# Fitting a nanobody to the surface of arsenate reductase

How does a binder grip a surface where greasy side chains sit among charged and polar ones? Covering the greasy patches is generally favorable, but stripping water from a nearby charge carries a cost unless the binder supplies a partner. This site on arsenate reductase from Betaproteobacteria, built from helices and loops, poses that problem to a 126-residue nanobody.

Target sequence: MSTSATTVTLYGIPNCDTVKKARTWLDTNGIAYTFHDFKKAGLDAAQVNAWLKDVPWDVLVNRKGTTWRALSDVRKAAIIDNASATALMLESPSVIKRPVLQRHDGQPTQVGFSDVLYQQFFAIQS

Starting nanobody: QVQLQESGGGLVQAGGSLRLSCAASGSIFSNNPMGWYRQAPGKEREFVAGIVLLDRTNYADSVKGRFTISRDNAKNTVYLQMNSLKPEDTAVYYCAVARWLSIDLEYLPERYMDYWGQGTQVTVSS

Predicted complex (target, then binder):
Amino acid sequence: MSTSATTVTLYGIPNCDTVKKARTWLDTNGIAYTFHDFKKAGLDAAQVNAWLKDVPWDVLVNRKGTTWRALSDVRKAAIIDNASATALMLESPSVIKRPVLQRHDGQPTQVGFSDVLYQQFFAIQS
Amino acid sequence: QVQLQESGGGLVQAGGSLRLSCAASGSIFSNNPMGWYRQAPGKEREFVAGIVLLDRTNYADSVKGRFTISRDNAKNTVYLQMNSLKPEDTAVYYCAVARWLSIDLEYLPERYMDYWGQGTQVTVSS
């Protein structure tokens, strides 16, 4: 736990099953958080770059999802680094693997949800 | 940060066995992705074996059935048991760990790994 008010931010799309599960887990475990709906509120490069400090772009970009699969082969081949991936994620936020979780206490950005992942991650003291 | 120390390398005759150890220290979880990589002279470093959340394992095709990765979470140590060694297994073996957690990884490309050990030489004579 931090020495101040919680700073946890959860990014995603509210109707996504994994996002709903993550929000339920946070609520059940008494963890306060801010939800950032990145389709409604958008994203800026600073937010995406902060995630990329901890998470490889090809983990963050969901290449198994429909948004990625709908890209042309030429466009897919152009996504090769943090810069090109950032441009894609800002243009098409639905390509981002959801949810994205930040504790804002020096712990690395996490992507995805499972009970075990969150149990272990929130067991870390800041 | 995280410090990794490999041990257990050496000279062994073809058909023999070696067990490599990698002890991790610093700010790391027992469930962070950890892996073994190797680099033969004049070749690029390649993935050998990885262990992720819930101790799920994966292996390069060239070592499946001969090598086994395991982890002792109490000691923050990962092991590579190498059986039926061949001359083509000769390489410097590196241990690596990633800062983020994920259960979706099928393999651990070296670009995902944040911290690396110094390497240990394995030489397999014919």
């Amino acid at each position: 736990m931090s020495t101040s008010a919680t700073t946890v931010t959860l990014y995603g799309i509210p109707n996504c099953d994994t996002v709903k599960k993550a929000r339920t887990w946070l609520d059940t475990n008494g963890i306060a958080y801010t939800f950032h709906d990145f389709k409604k509120a958008g994203l800026d490069a600073a937010q995406v770059n902060a995630w990329l400090k901890d998470v490889p772009w090809d983990v963050l970009v969901n290449r198994k999802g429909t948004t990625w699969r709908a890209l042309s082969d030429v466009r897919k081949a152009a996504i090769i680094d943090n810069a090109s991936a950032t441009a894609l994620m800002l243009e098409s936020p639905s390509v981002i693997k959801r949810p994205v979780l930040q504790r804002h206490d020096g712990q690395p950005t996490q992507v995805g949800f499972s009970d075990v992942l969150y149990q272990q991650f929130f067991a870390i003291q800041s | 940060q995280v410090q990794l120390q490999e041990s257990g390398g050496g000279l062994v005759q073809a058909g023999g066995s070696l067990r490599l150890s990698c002890a991790a220290s610093g700010s790391i979880f027992s469930n962070n992705p950890m892996g073994w990589y190797r680099q033969a002279p004049g070749k690029e470093r390649e993935f050998v074996a990885g262990i992720v959340l819930l101790d799920r394992t994966n292996y390069a095709d060239s070592v499946k059935g001969r090598f086994t990765i395991s982890r002792d979470n109490a000691k923050n140590t990962v092991y590579l048991q190498m059986n039926s060694l061949k001359p083509e297994d000769t390489a410097v073996y590196y241990c690596a760990v990633a800062r983020w957690l994920s259960i979706d990884l099928e393999y651990l490309p070296e670009r995902y790994m944040d911290y690396w050990g110094q390497g240990t030489q394995v030489t397999v004579s014919s």

All the structures here are computed, so every effect on binding is a prediction rather than a measurement. Numbering runs sequentially along each chain, without an antibody scheme.

At the start, the nanobody's first two binding loops, CDR1 and CDR2, lie against the target stretch from V116 to I124. The long CDR3 covers target P56 and V59 and pairs with several charged residues. Each trial mutates the running best and is compared with it.

## 1. N to D at position 58, A to R at position 98

Neither binder N58 in CDR2 nor A98 in CDR3 touches the target consistently. Applied together, these mutations yield a binder predicted to be tighter, and both are carried forward.

The new residues make no lasting contact either. Elsewhere, binder Y107 settles against target V59, while binder D104 loses its salt bridge to target K97. The effect may be indirect, but the contacts do not explain it.

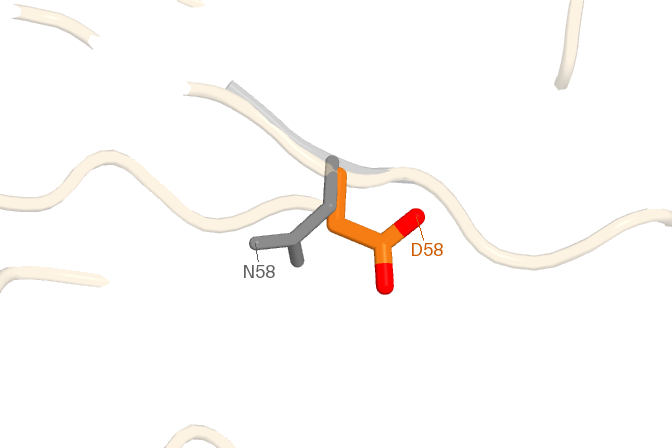
N to D at position 58, with the old binder laid onto the new pose, the old side chain gray and the new one orange; target residues, blue in close-ups, are too distant to appear. Dashes in these pictures mark polar contacts in a single prediction; the text follows the consensus of the predictions, so the two can differ.

## 2. L to V at position 101, R to Y at position 111

In CDR3, L101 nestles among target Q110, L117, Q120 and F121, while R111 grazes target D58. With both mutations, the binder likely ranks below the running best.

V101 keeps a backbone hydrogen bond to target Q110 but rests only against L117. Binder Y111 skims target P56, W57 and D58. Lost packing is a plausible cause, though the lost charge could also matter.

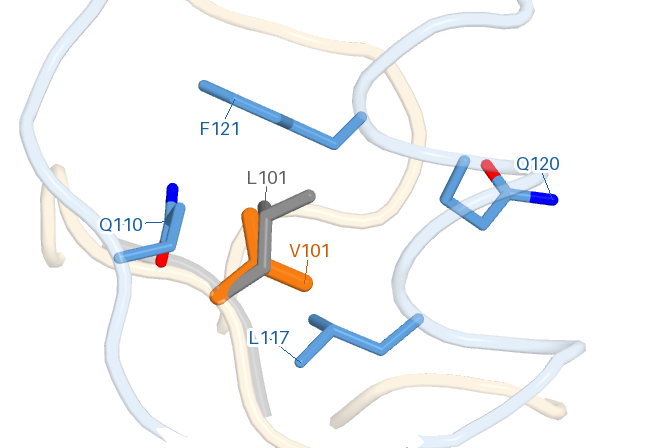
L to V at position 101, beside target Q110, L117, Q120 and F121.

## 3. L to Y at position 53

L53 in CDR2 leans on target L117 and Q120. With tyrosine there, the modelled interaction suffers badly.

Y53 reaches the same residues, and binder I103 gains contact with target L117, so the contacts alone do not explain the drop. A large ring with a polar tip may fit awkwardly against this helix.

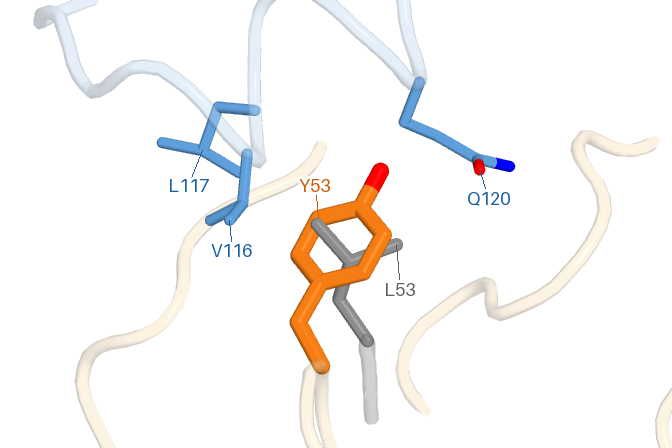
L to Y at position 53, beside target V116, L117 and Q120.

## 4. I to Y at position 103

I103 in CDR3 only brushes target V116. Following the mutation, the complex is predicted to be about equally stable, so isoleucine stays.

Y103 lies against target S114. There seems to be room for a ring here, but little reward.

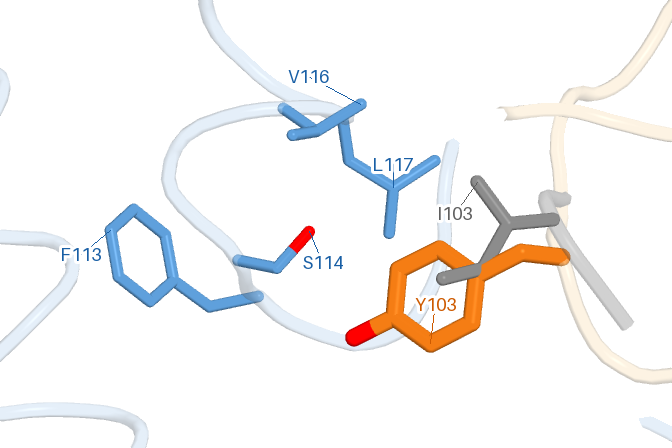
I to Y at position 103, near target F113, S114, V116 and L117.

## 5. L to F at position 101, S to G at position 102

Binder L101 combines its side-chain packing with a backbone hydrogen bond to target Q110, and binder S102 just reaches target L117. The prediction for this pair: a worse binder.

F101 contacts target L117, Q120, F121 and I124 but loses the hydrogen bond. Binder G102 makes no lasting contact, while binder F29 meets target I124. The ring may displace the backbone, or glycine may loosen the loop.

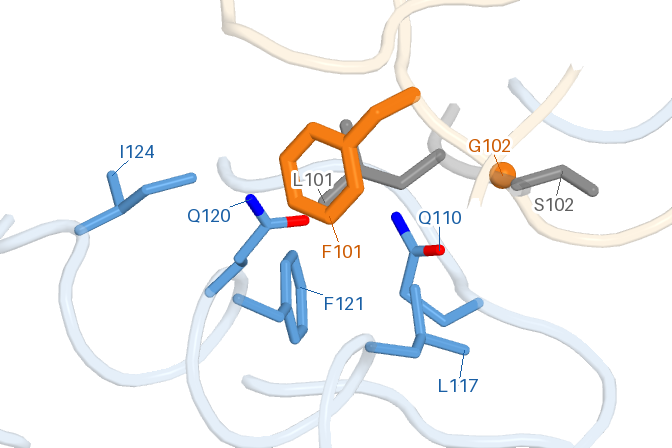
L to F at position 101 and S to G at position 102, with target Q110, L117, Q120, F121 and I124.

## 6. I to V at position 103, R to K at position 111

Binder I103 and R111 make glancing contact with target V116 and D58, respectively. Modelled in the complex, the double variant seems no different as a binder and is not kept.

V103 remains marginal, while K111 forms a salt bridge with target D58. Both swaps preserve side-chain character, which may be why little changes.

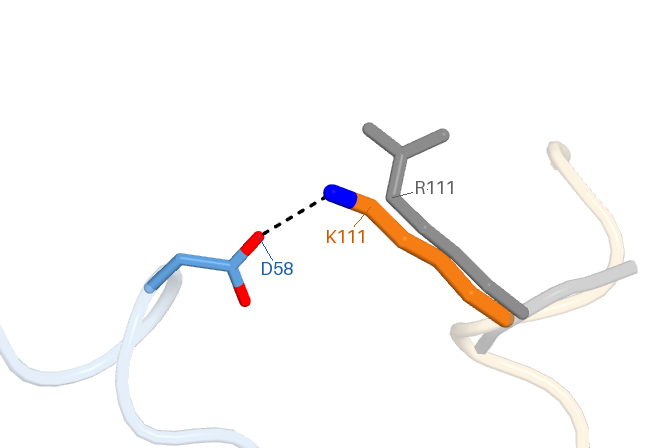
R to K at position 111, beside target D58.

## 7. R to W at position 99

R99 in CDR3 forms a salt bridge with target D54 and rests on target P108. With tryptophan, the predicted interaction is essentially unaffected, and arginine stays.

W99 keeps the proline contact without the salt bridge, and binder L101 loses contact with target L117. Either the bridge is worth little, or a ring against proline makes up for it.

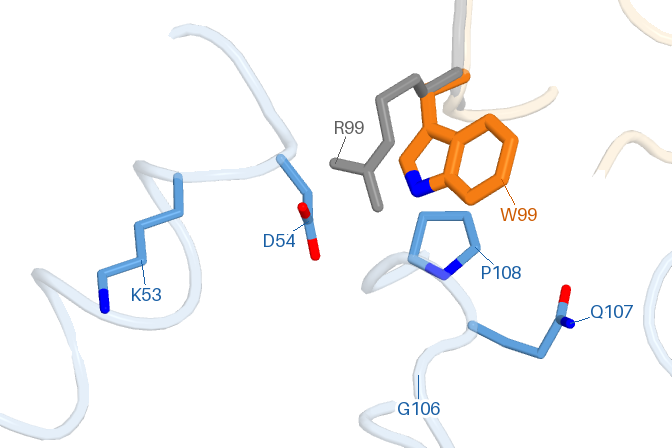
R to W at position 99, with target K53, D54, G106, Q107 and P108.

## 8. L to F at position 53

Binder L53 sits against target L117 and Q120. Phenylalanine here yields a binder expected to be looser.

F53 adds contact with target V116, but binder L54 loses that same partner and binder L101 loses target L117. The ring may crowd its neighbors. Together with the tyrosine result, this suggests that bulk is a problem even without a hydroxyl.

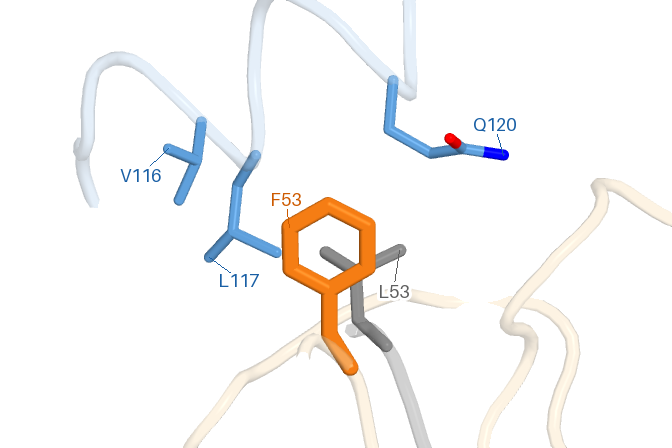
L to F at position 53, beside target V116, L117 and Q120.

## 9. L to W at position 54, W to Y at position 100

L54 in CDR2 touches target V116, and W100 in CDR3 covers target V55, P56 and V59. With these mutations, the binder likely ranks far below the running best.

The variant cannot be placed reliably on the target, so its contacts are unknown. A smaller ring over the hydrophobic patch, extra bulk by the helix, or both could be responsible.

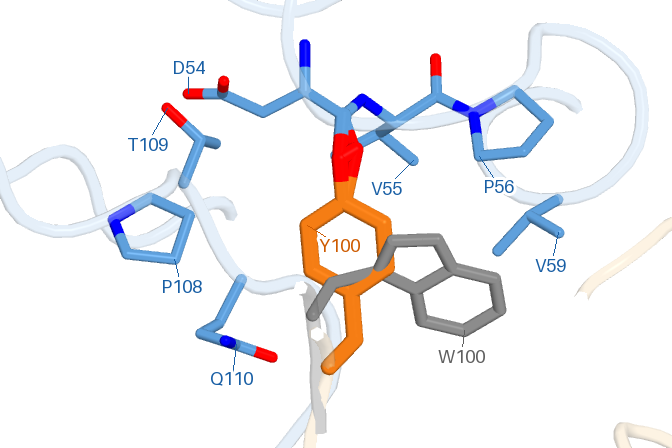
W to Y at position 100, with target residues including V55, P56, V59 and P108.

## 10. L to V at position 53

This mutation shortens the binder side chain that meets target L117 and Q120. Following the change, the computed complex is about as stable as before, and leucine stays.

V53 only skims target V116, L117 and Q120, while binder I103 takes over the L117 contact from binder L101. A smaller aliphatic residue seems easier to accommodate here than a ring.

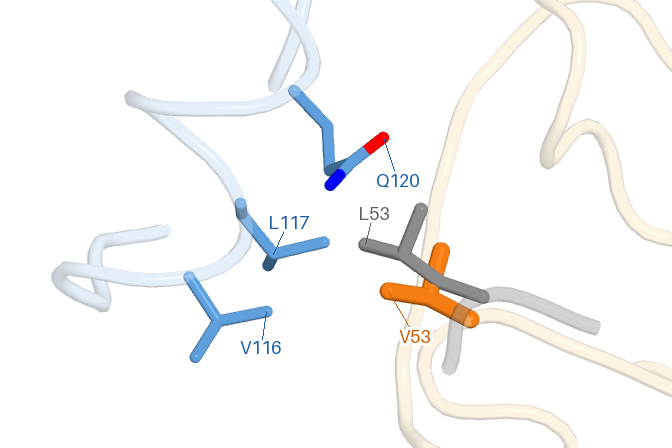
L to V at position 53, beside target V116, L117 and Q120.

## 11. E to F at position 106

E106 in CDR3 forms a salt bridge with target K64. The forecast for phenylalanine: a worse binder.

F106 finds no consistent partner, and binder Y107 loses contact with target V59. An uncharged ring cannot replace the charge pair, which probably accounts for some of the loss.

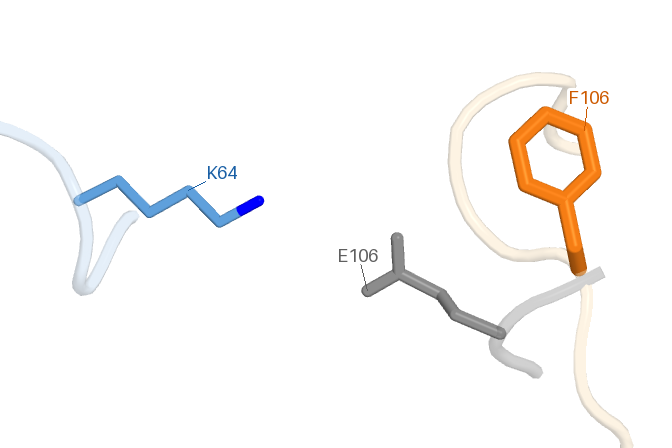
E to F at position 106, beside target K64.

## 12. L to N at position 53, R to T at position 99

Binder L53 contacts target L117 and Q120, while binder R99 engages target D54 and P108. Modelled with the target, the double variant appears to be a much weaker binder.

No trustworthy binding geometry emerges. Polar asparagine may suit the greasy helix face poorly, and threonine may be too short to reach the proline that both arginine and tryptophan touch. The two effects cannot be separated.

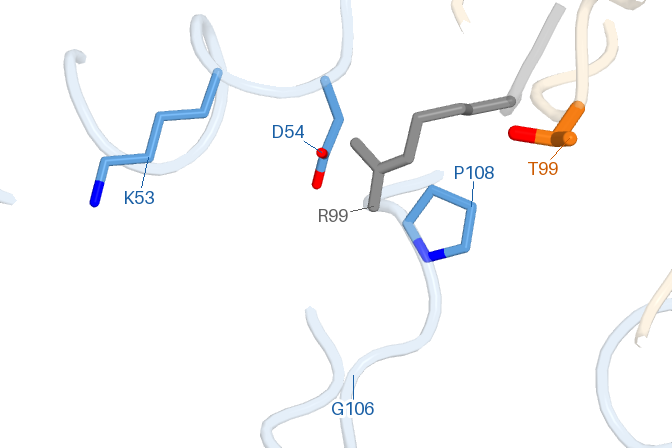
R to T at position 99, with target K53, D54, G106 and P108.

## 13. L to K at position 53, R to A at position 111

Binder L53 lies on target L117 and Q120, and binder R111 lightly touches target D58. With both replaced, the predicted interaction suffers severely.

The binder's placement is again uncertain. A charge against a hydrophobic surface is a likely penalty, though removing the arginine near an aspartate may contribute.

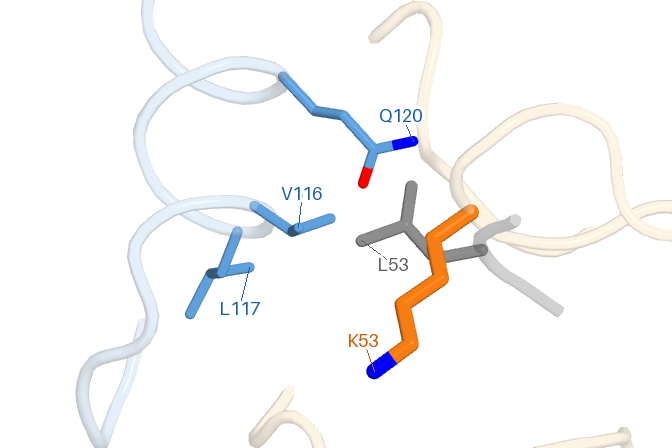
L to K at position 53, beside target V116, L117 and Q120.

## 14. Y to K at position 112

Y112 in CDR3 lies across target P56, D58 and V59 and hydrogen bonds to that aspartate. Lysine here yields a binder predicted to be far looser.

The modelled complex is too uncertain to read contacts from. Lysine could in principle pair with the aspartate, but it apparently cannot replace a broad ring carrying a well-placed hydroxyl.

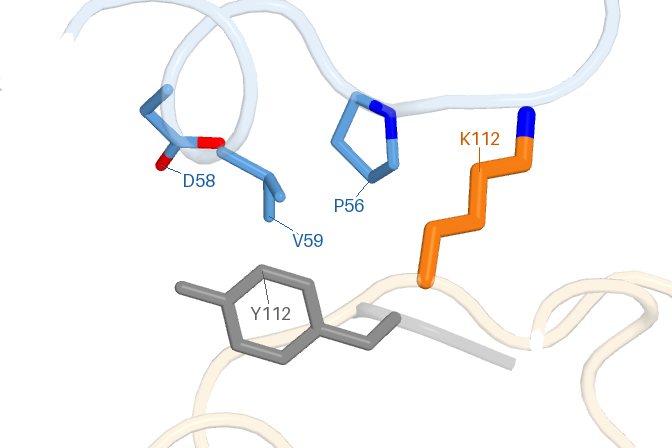
Y to K at position 112, beside target P56, D58 and V59.

## 15. N to S at position 31, I to L at position 103

N31 in CDR1 hydrogen bonds to target Q120, and binder I103 grazes target V116. With these mutations, the binder likely ranks above the running best, and both are carried forward.

S31 only brushes target Q120, while L103 sits more fully against target V116. Binder R111 also comes near the like-charged target R63. Leucine's shape may improve the packing, but neither mutation is tested alone.

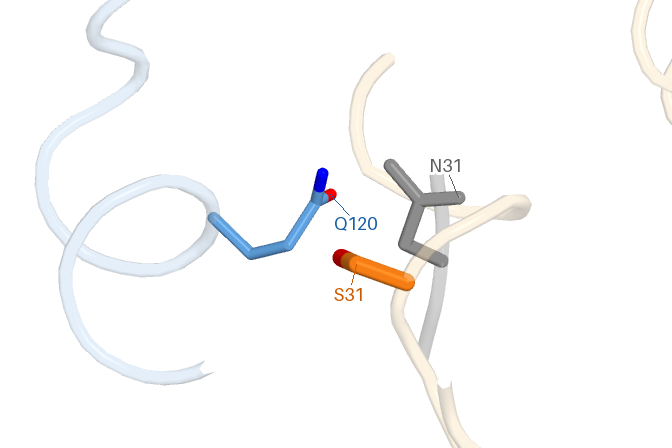
N to S at position 31, beside target Q120.

## 16. Y to A at position 107

Y107 in CDR3 now rests on target V59 and hydrogen bonds to target K97. Following the mutation, the complex is predicted to be less stable.

A107 keeps neither contact. A lone methyl group is probably too small to reach the target or support this part of the loop.

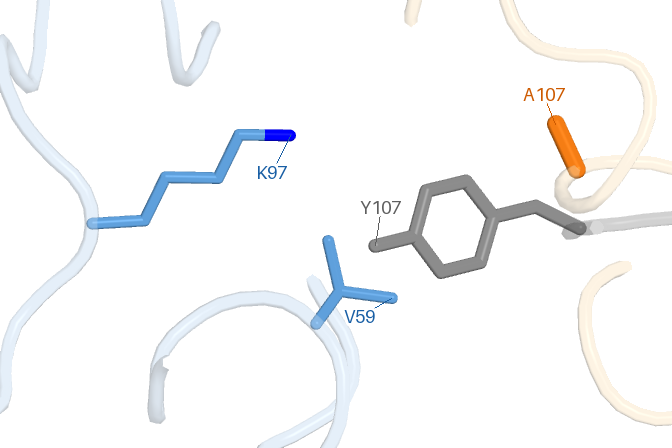
Y to A at position 107, with target V59 and K97.

## 17. Y to L at position 107

Leucine replaces the same binder tyrosine, the partner of target V59 and K97. The computed result: a better binder, and the mutation is kept.

L107 only grazes target V59, but binder W100 gains a hydrogen bond to the backbone of target D54. The bond to target K97 therefore looks dispensable. A medium-sized hydrophobic side chain may let the loop settle in a way that alanine does not.

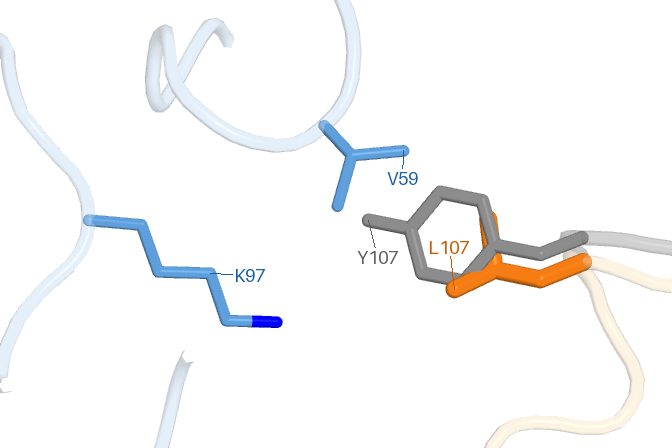
Y to L at position 107, with target V59 and K97.

## The resulting design

The overall best comes from trial 17 and carries S31, D58, R98, L103 and L107 as its changes. It is predicted to bind far better than the starting nanobody, with moderate confidence in the modelled interface.

Final sequence: QVQLQESGGGLVQAGGSLRLSCAASGSIFSSNPMGWYRQAPGKEREFVAGIVLLDRTDYADSVKGRFTISRDNAKNTVYLQMNSLKPEDTAVYYCAVRRWLSLDLELLPERYMDYWGQGTQVTVSS

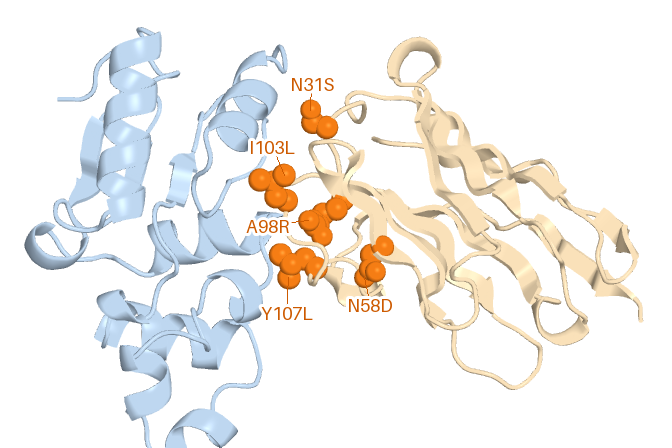
The whole final complex, with the target pale blue, the binder pale orange and side chains that differ from the start shown as orange spheres.

## What this target wants

The predictions favor aromatic cover for the target patch around P56 and V59. Binder Y112 supplies a ring and a hydrogen bond to target D58. Binder W100 lies on the same patch, though its importance is never tested alone.

Along the target helix from V116 to F121, they favor aliphatic side chains, with leucines at binder positions 53, 54, 101 and 103. Position 53 tolerates valine but disfavors rings, and paired mutations that put polarity or charge there fare very poorly. At position 101, leucine combines broad packing with the backbone bond to target Q110, whereas the valine and phenylalanine variants each give up one.

Around these patches, the models favor keeping binder E106 opposite target K64. Binder R99 and R111 pair with target D54 and D58 in the final design, although position 99 also accepts tryptophan. Binder S31 ends up hydrogen bonded to target Q120, and binder position 107 does best with leucine among the residues tried.

The clearest changes to avoid, on these predictions, are putting a ring at binder position 53, trading the acid at 106 for a ring, trimming 107 to alanine, and replacing the tyrosine at 112 with lysine.